# Minibinder design against a Solibacillus CC/Se motif protein

The target is a CC/Se motif family (seleno)protein from Solibacillus.

Target sequence: MHIELDANTKQWIQSKGKPVSVKMIQVTACCAPPVQECMTHFGKPRDLHNYAEFKIDNSAIFVEKYLLRHEKMILKLTGIGIFKTITARFS

Starting binder sequence: GPELLVRAARFLAENPDASEEEVDAVFSAVRKVYGDEAAEALERAYRLAKENGISFDELYVLVSRAKSPEEAFRIIERYYEEIRRLQ

Backbone model:
């Protein structure tokens, strides 16, 4: 897997001083199809054995192994102020 | 619409180790847009989830699907009550 991100996203991750983890979550709602969403978190994942580690400059990025089926992951900083967040997209 | 509430839930989910200052800033933003009741509901859910080691990921995903602030508030209240039943 290739990880792509721009300079402002790299700087944001570095400013947090924490690794980033990316995983798929599934939420089951009554009487509806399950919802799947890709989530990012700041912090080392608890179940490390289910993740692959990547290094981008001085920052660690953990990606859940299921997501490695994709060829590329794109991380992008979005939002404003305290609500800035990192989104992950795959191709 | 419920957009700011969705962003607040997302922040809390993505930053489990956020400082109390950051967390309080999130609740203040919610209070300004949706009023005291909404901010208190989100804070109760957050504090109870944190006490029980429960991630905010599922709440965020459910709230992100809400079509109105009223629907989002019902989701937050149900989430709080579900966690309370674990005690």
């Amino acid at each position: 897997m290739h990880i792509e991100l721009d300079a402002n996203t790299k700087q944001w991750i570095q400013s947090k001083g924490k690794p980033v983890s990316v995983k798929m979550i599934q939420v089951t709602a009554c009487c509806a199809p399950p919802v799947q969403e890709c989530m990012t978190h700041f912090g080392k994942p608890r179940d490390l054995h289910n993740y692959a580690e990547f290094k981008i400059d001085n920052s660690a990025i953990f990606v859940e192994k299921y997501l490695l089926r994709h060829e590329k992951m794109i991380l992008k900083l979005t939002g404003i102020g305290i609500f800035k967040t990192i989104t992950a997209r795959f191709s | 619409g419920p957009e700011l509430l969705v962003r607040a839930a997302r922040f809390l989910a993505e930053n489990p180790d956020a400082s109390e200052e950051e967390v309080d800033a999130v609740f203040s933003a919610v209070r300004k847009v949706y009023g005291d009741e909404a901010a208190e509901a989100l804070e109760r859910a957050y504090r109870l989830a944190k006490e029980n080691g429960i991630s905010f990921d599922e709440l965020y995903v459910l709230v992100s699907r809400a079509k109105s602030p009223e629907e989002a508030f019902r989701i937050i209240e149900r989430y709080y009550e579900e966690i309370r039943r674990l005690q």

All structures and binding outcomes described here are computed, not measured.

## Helices 1 and 2 and their connecting loop

The starting design serves as the first parent, and the first candidate makes the replacement E14R in binder helix 1. E14 hydrogen bonds to target T85 and pairs backbone to backbone with target F42. Predicted binding is far weaker. The binder can no longer be placed reliably, so contacts offer no explanation, though the site may tolerate a long, positive side chain poorly.

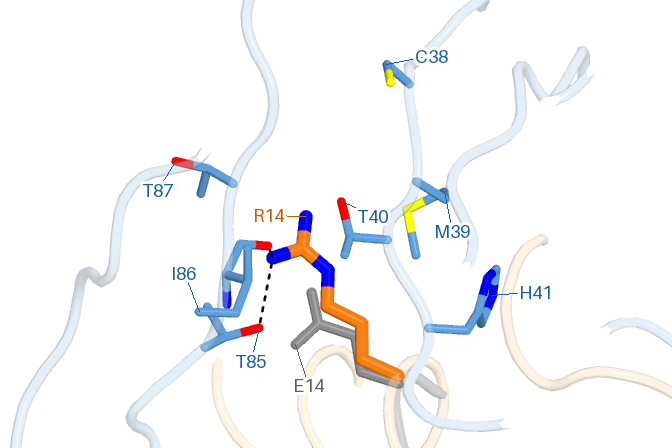
E14R near target M39, T40, H41 and T85, with the old side chain in gray, the new one in orange and target residues in blue. These views use one predicted model apiece and draw its polar contacts as dashes; only those that persist from model to model count as bonds in the text.

A13D and D17P change a helix 1 alanine that grazes target M39 and H41 and a loop aspartate that just reaches target K18. The pair comes out far behind in the prediction and yields no dependable binding geometry. Either a charge beside the target methionine or a proline constraining the loop could be responsible.

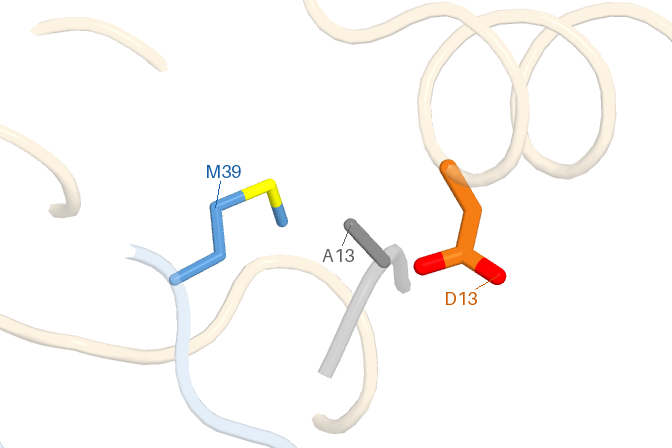
A13D beside target M39.

In helix 2, E22Y replaces a glutamate in marginal contact with target K16. This candidate underperforms badly in silico. The tyrosine finds no lasting partner, and removing a negative charge near the target lysine is a plausible cost.

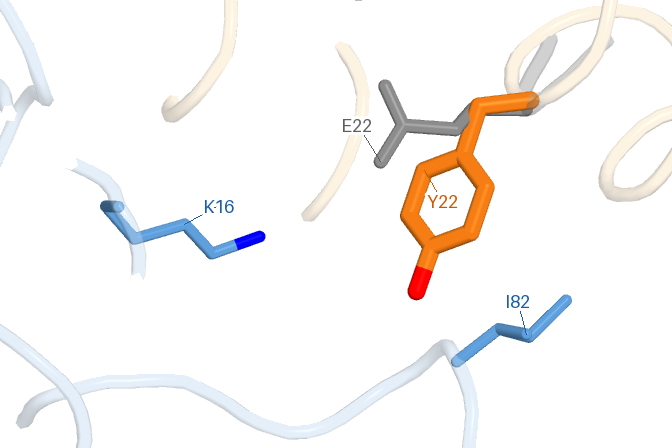
E22Y with target K16 and I82.

## Helix 4 alongside the first two helices

V26A shortens a helix 2 residue resting on target F83. It comes with D57Q in helix 4, where the aspartate forms a salt bridge with target K23, lies against I25 and hydrogen bonds to H41. Together they make predicted binding much weaker. The modelled complex is too uncertain to interpret, and either lost hydrophobic surface or lost charge might matter.

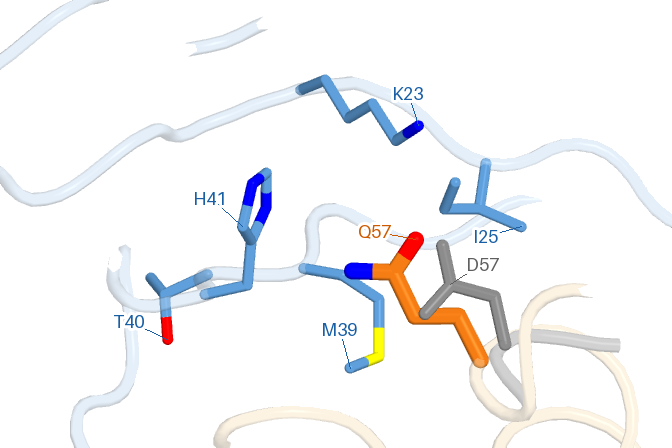
D57Q among target K23, I25, M39 and H41.

The next candidate combines R10Q, at an arginine hydrogen bonded to target T85, with L62D, at a leucine lying against target V27. It falls far behind the parent in the prediction. Q10 keeps the T85 contacts, but D62 hardly reaches V27, and binder E58 loses its contact there too. A carboxylate beside the nonpolar valine is the likelier problem, although the replacements are not tested separately.

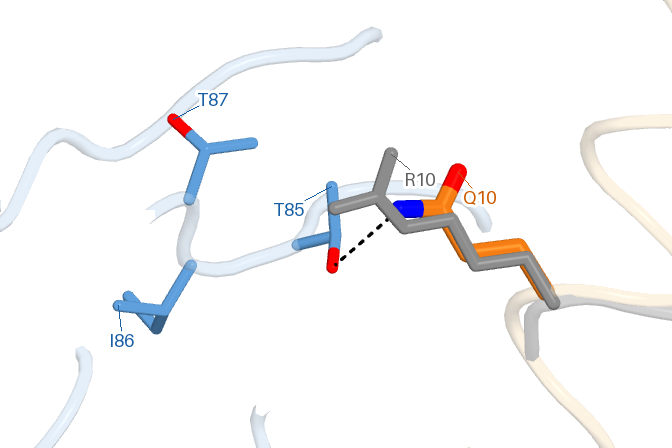
R10Q beside target T85, I86 and T87.

P16T alters a loop proline that brushes target F42, while E58P alters a helix 4 glutamate in contact with target V27. The candidate underperforms in silico. Both new residues keep those contacts, and helix 1 gains others with target F83, M39 and I86. However, binder E14 loses its hydrogen bond to target T85, and binder D57 its salt bridge to target K23. Proline may disturb helix 4, but its role is not isolated.

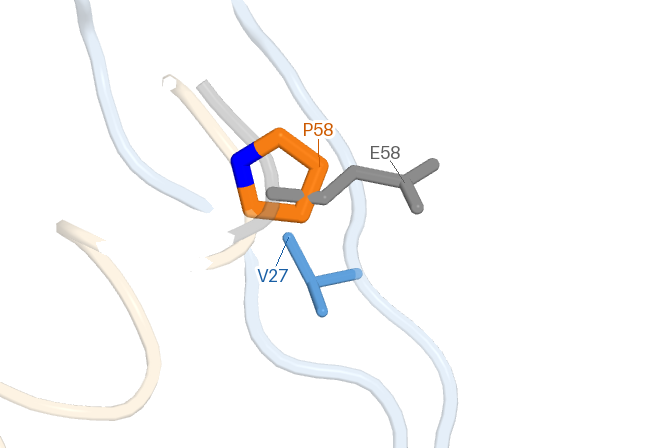
E58P next to target V27.

E22H returns to the glutamate at the edge of target K16. Predicted binding is weaker. Like tyrosine, histidine makes no persistent target contact, although binder E14 gains a hydrogen bond to target T40. Both results suggest that negative charge is useful at position 22.

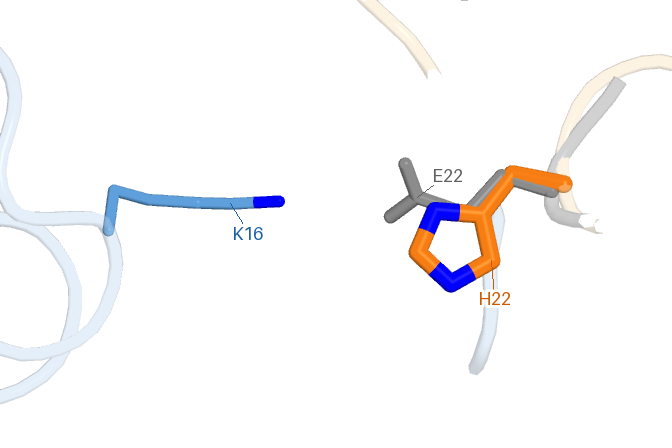
E22H near target K16.

D57E lengthens the acid that meets target K23, I25 and H41. It comes out behind in the prediction. Glutamate retains the salt bridge and hydrogen bond but no longer nestles against I25 and H41. Binder L62 also leaves target V27, while binder A13 gains contact with target M39. Charge alone seems insufficient here, and the shorter aspartate probably fits better.

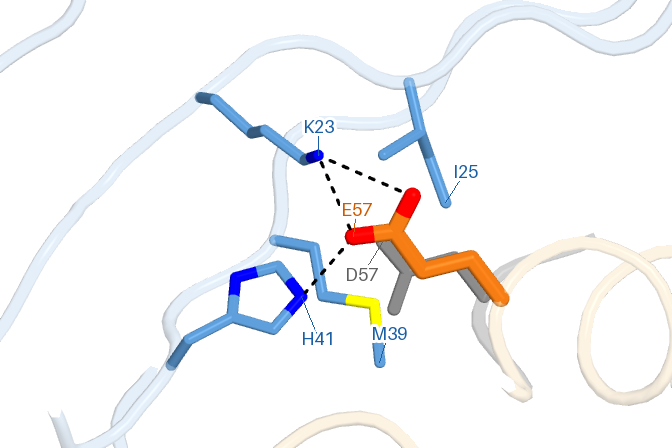
D57E with target K23, I25, M39 and H41.

D57V and E58Y remove both that aspartate and the neighboring glutamate that rests on target V27. The combination underperforms by a wide margin in silico, with no trustworthy placement of the binder. Valine cannot reproduce the polar bonds of D57, which may contribute, as may the bulk of tyrosine. The starting design is still the parent.

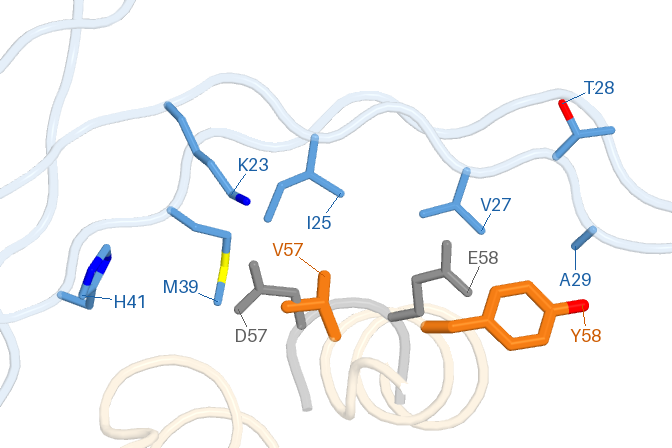
D57V and E58Y facing target K23, I25, V27 and H41.

## The loop after helix 1 and the target strands

N15D adds a negative charge at a loop position where asparagine only skims target K16 and F42. Predicted binding is far stronger, and this candidate becomes the parent. D15 forms salt bridges with target K16 and K18 and settles against F42. Aspartate is about the size of asparagine, so charge pairing is the likely source of the gain.

The rest of the interface adjusts as well. Binder A8 now meets target F83, and binder R10 reaches target M39 and the I86 backbone. Binder E14 gives up its hydrogen bond to target T85, binder D57 its salt bridge to target K23, and binder V61 its contact with target I25.

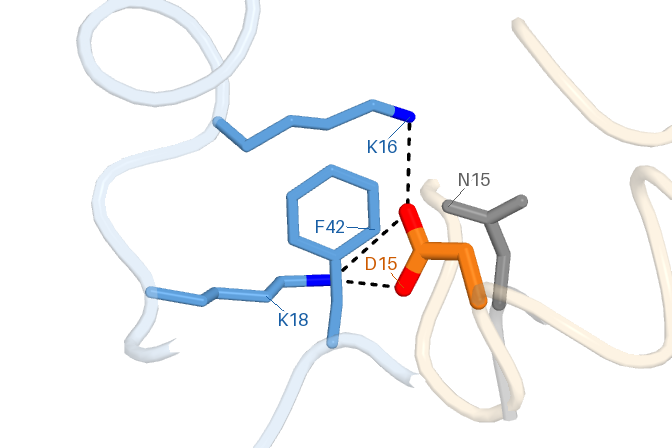
N15D with target K16, K18 and F42.

On the D15 parent, P16D replaces the proline at the fringe of target F42, and Y60W replaces a tyrosine that touches target M39 and hydrogen bonds to E37. The pair comes out behind in the prediction. D16 has no stable target contact. W60 covers target I25, E37 and M39 without the hydrogen bond, and binder D57 no longer presses against target H41. The larger ring apparently does not offset these losses, though either replacement could be at fault.

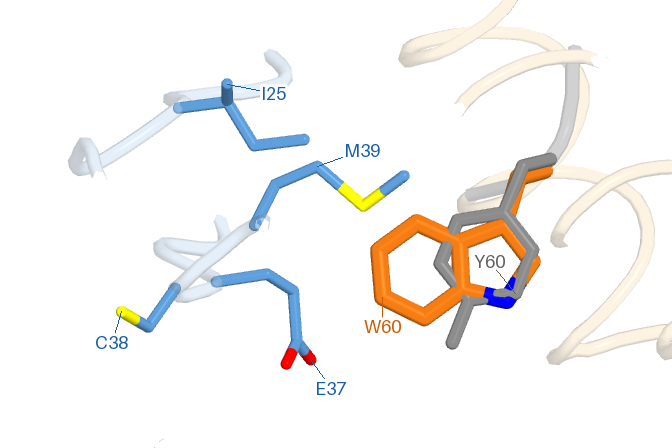
Y60W against target I25, E37 and M39.

L4A trims a leucine lying on target F83. Its partner, E14K, reverses the charge of a residue that now touches target T85 and hydrogen bonds to T40 and the backbones of F42 and I86. Predicted binding is much weaker. K14 keeps those hydrogen bonds, but binder positions 4 and 8 lose target F83, and binder R10 loses target M39 and I86. Uncovering the phenylalanine and placing a positive charge near R10 are both possible causes.

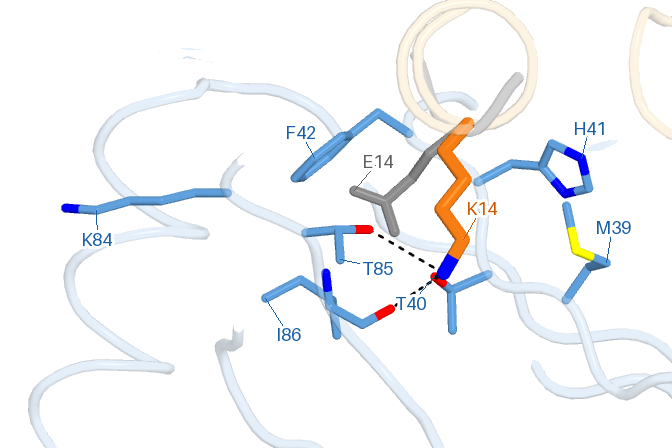
E14K among target T40, F42, T85 and I86.

## Around target I82 and F83

R7Y changes an arginine resting on target F83, and D17S changes a residue whose backbone hydrogen bonds to target K18. The candidate is about level with the parent in silico and is not carried forward. Y7 touches target G79 as well as F83, while S17 keeps the backbone bond and adds another to K18. The extra contacts bring no evident net benefit.

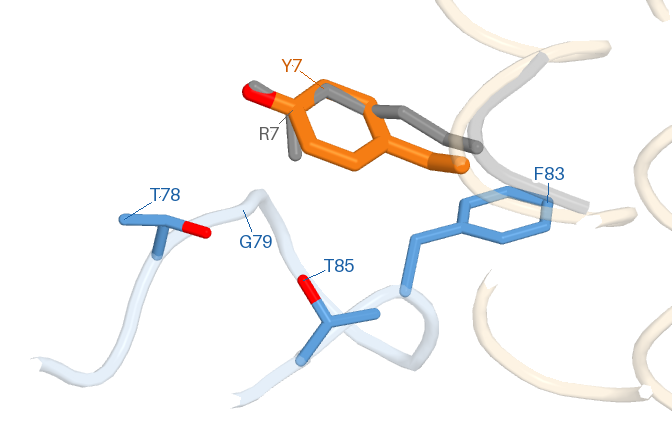
R7Y near target T78, G79, F83 and T85.

A8V enlarges another binder residue touching target F83. Predicted binding is essentially unchanged, so alanine stays. Valine keeps the contact and binder V26 gains one with target I82, suggesting that there is room for a little more bulk but no need for it.

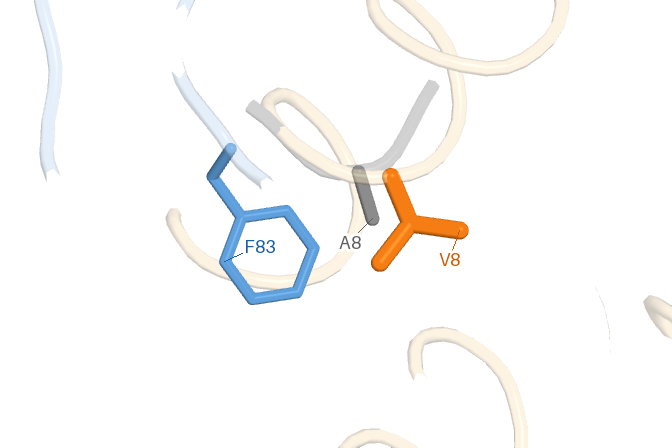
A8V beside target F83.

E14N shortens and neutralizes the glutamate engaging target T40, F42, T85 and I86, while A25L enlarges a helix 2 alanine against target I82. This candidate underperforms in silico. L25 stays on I82, and N14 keeps all those partners except I86. Binder A8 loses target F83, and binder R10 loses target M39 and I86. Helix 1 may sit less well, though neither replacement can be singled out.

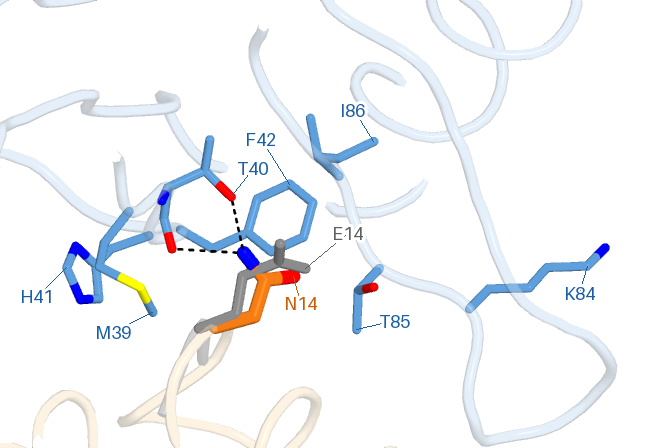
E14N with target T40, F42, T85 and I86.

## Across the target strands and the adjoining loop

R10K replaces the arginine touching target M39, T85 and the I86 backbone, and S64K replaces a helix 4 serine with no regular target partner. The candidate comes out ahead in the prediction, and both lysines join D15 in the parent. K10 gives up target M39, keeps T85 and I86, and adds a hydrogen bond to T87. K64 forms a salt bridge with target E37, which loses its hydrogen bond from binder Y60. Either new polar contact, or both, could account for the gain.

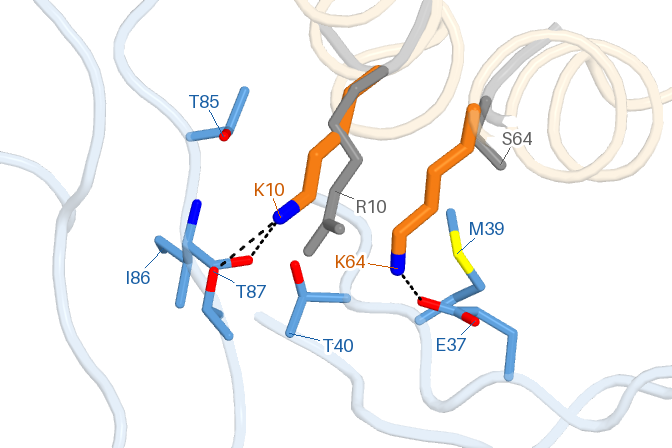
R10K and S64K with target E37, M39, T85, I86 and T87.

On this parent, E14T alone changes the glutamate that spans target T40, F42, T85 and I86. Predicted binding is weaker. Threonine touches T40 and preserves the backbone pairing with F42, but loses T85 and I86. Binder K10 also loses its bond to target I86. Taken with the other replacements at position 14, this suggests that glutamate's reach matters, and perhaps its charge.

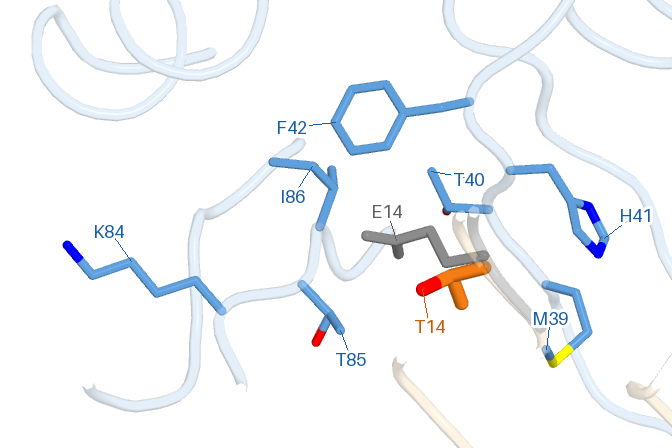
E14T among target T40, F42, T85 and I86.

K10I removes the lysine that lies on target T85 and bonds to I86 and T87. It is paired with A25L, at an alanine now only grazing target I82. The prediction puts this candidate far behind. I10 retains only T85, L25 sits against I82, and binder E14 fits less closely against target I86. Lost hydrogen bonding at position 10 is a likely cause, but L25 appears only in candidates that underperform and may contribute.

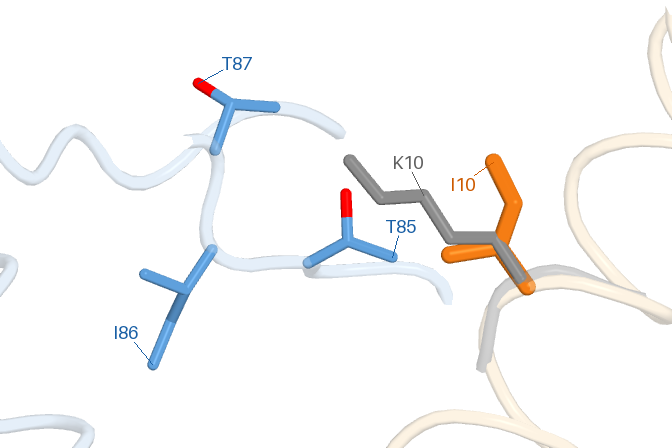
K10I beside target T85, I86 and T87.

V26I slightly enlarges the helix 2 valine on target F83. In silico it roughly matches the parent, which is retained. Isoleucine reaches target I82 as well as F83, while binder L62 loses target V27, so the changes may offset each other.

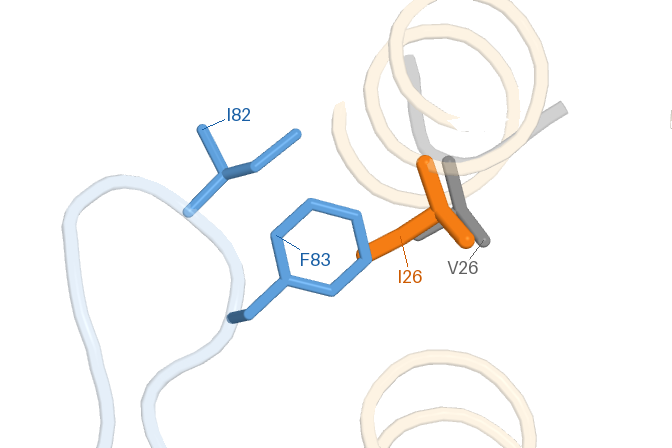
V26I with target I82 and F83.

## The whole interface

The best design carries R10K, N15D and S64K. Its predicted binding is far stronger than that of the starting design, and its interface is modelled with confidence.

Final binder sequence: GPELLVRAAKFLAEDPDASEEEVDAVFSAVRKVYGDEAAEALERAYRLAKENGISFDELYVLVKRAKSPEEAFRIIERYYEEIRRLQ

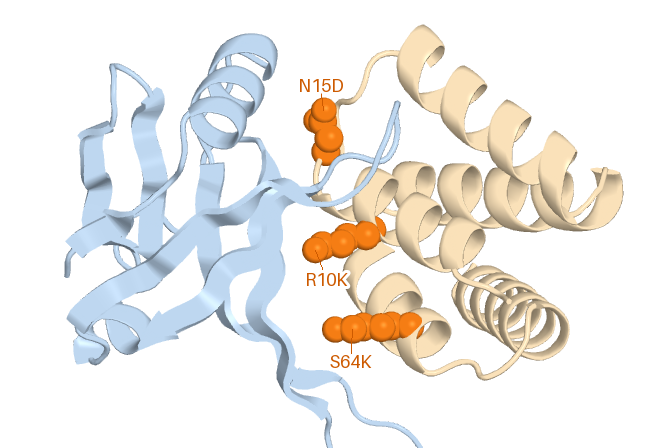
The final complex, with the target in pale blue, the binder in pale orange and side chains that differ from the start as orange spheres.

The predictions favor acidic binder residues facing target K16 and K18. Aspartate at binder position 15 has the clearest support. Glutamate at 22, which forms a salt bridge with target K16 in the final model, is preferred over tyrosine or histidine.

Along the target strands, they favor glutamate at binder position 14, long enough to reach both target T40 and I86. Aspartate at 57 fits against target I25, M39 and H41. Lysines at 10 and 64 are favored as a pair, the first hydrogen bonding to target I86 and T87 and the second countering the charge of target E37.

Nonpolar contact completes the modelled interface. Binder L4, R7, V26 and A29 surround target F83, binder Y60 lies on target M39, and binder E58, V61, L62 and R65 cover target V27 and V35. Extra bulk at 7, 8 or 26 brings no clear predicted gain.

The predictions argue against a short or positive residue at 14, loss of the acid at 22, and even a conservative replacement at 57. With less certainty, because they occur only in combinations, they also disfavor trimming 4 or 26, acids at 13 or 62, prolines at 17 or 58, leucine at 25 and a purely hydrophobic side chain at 10.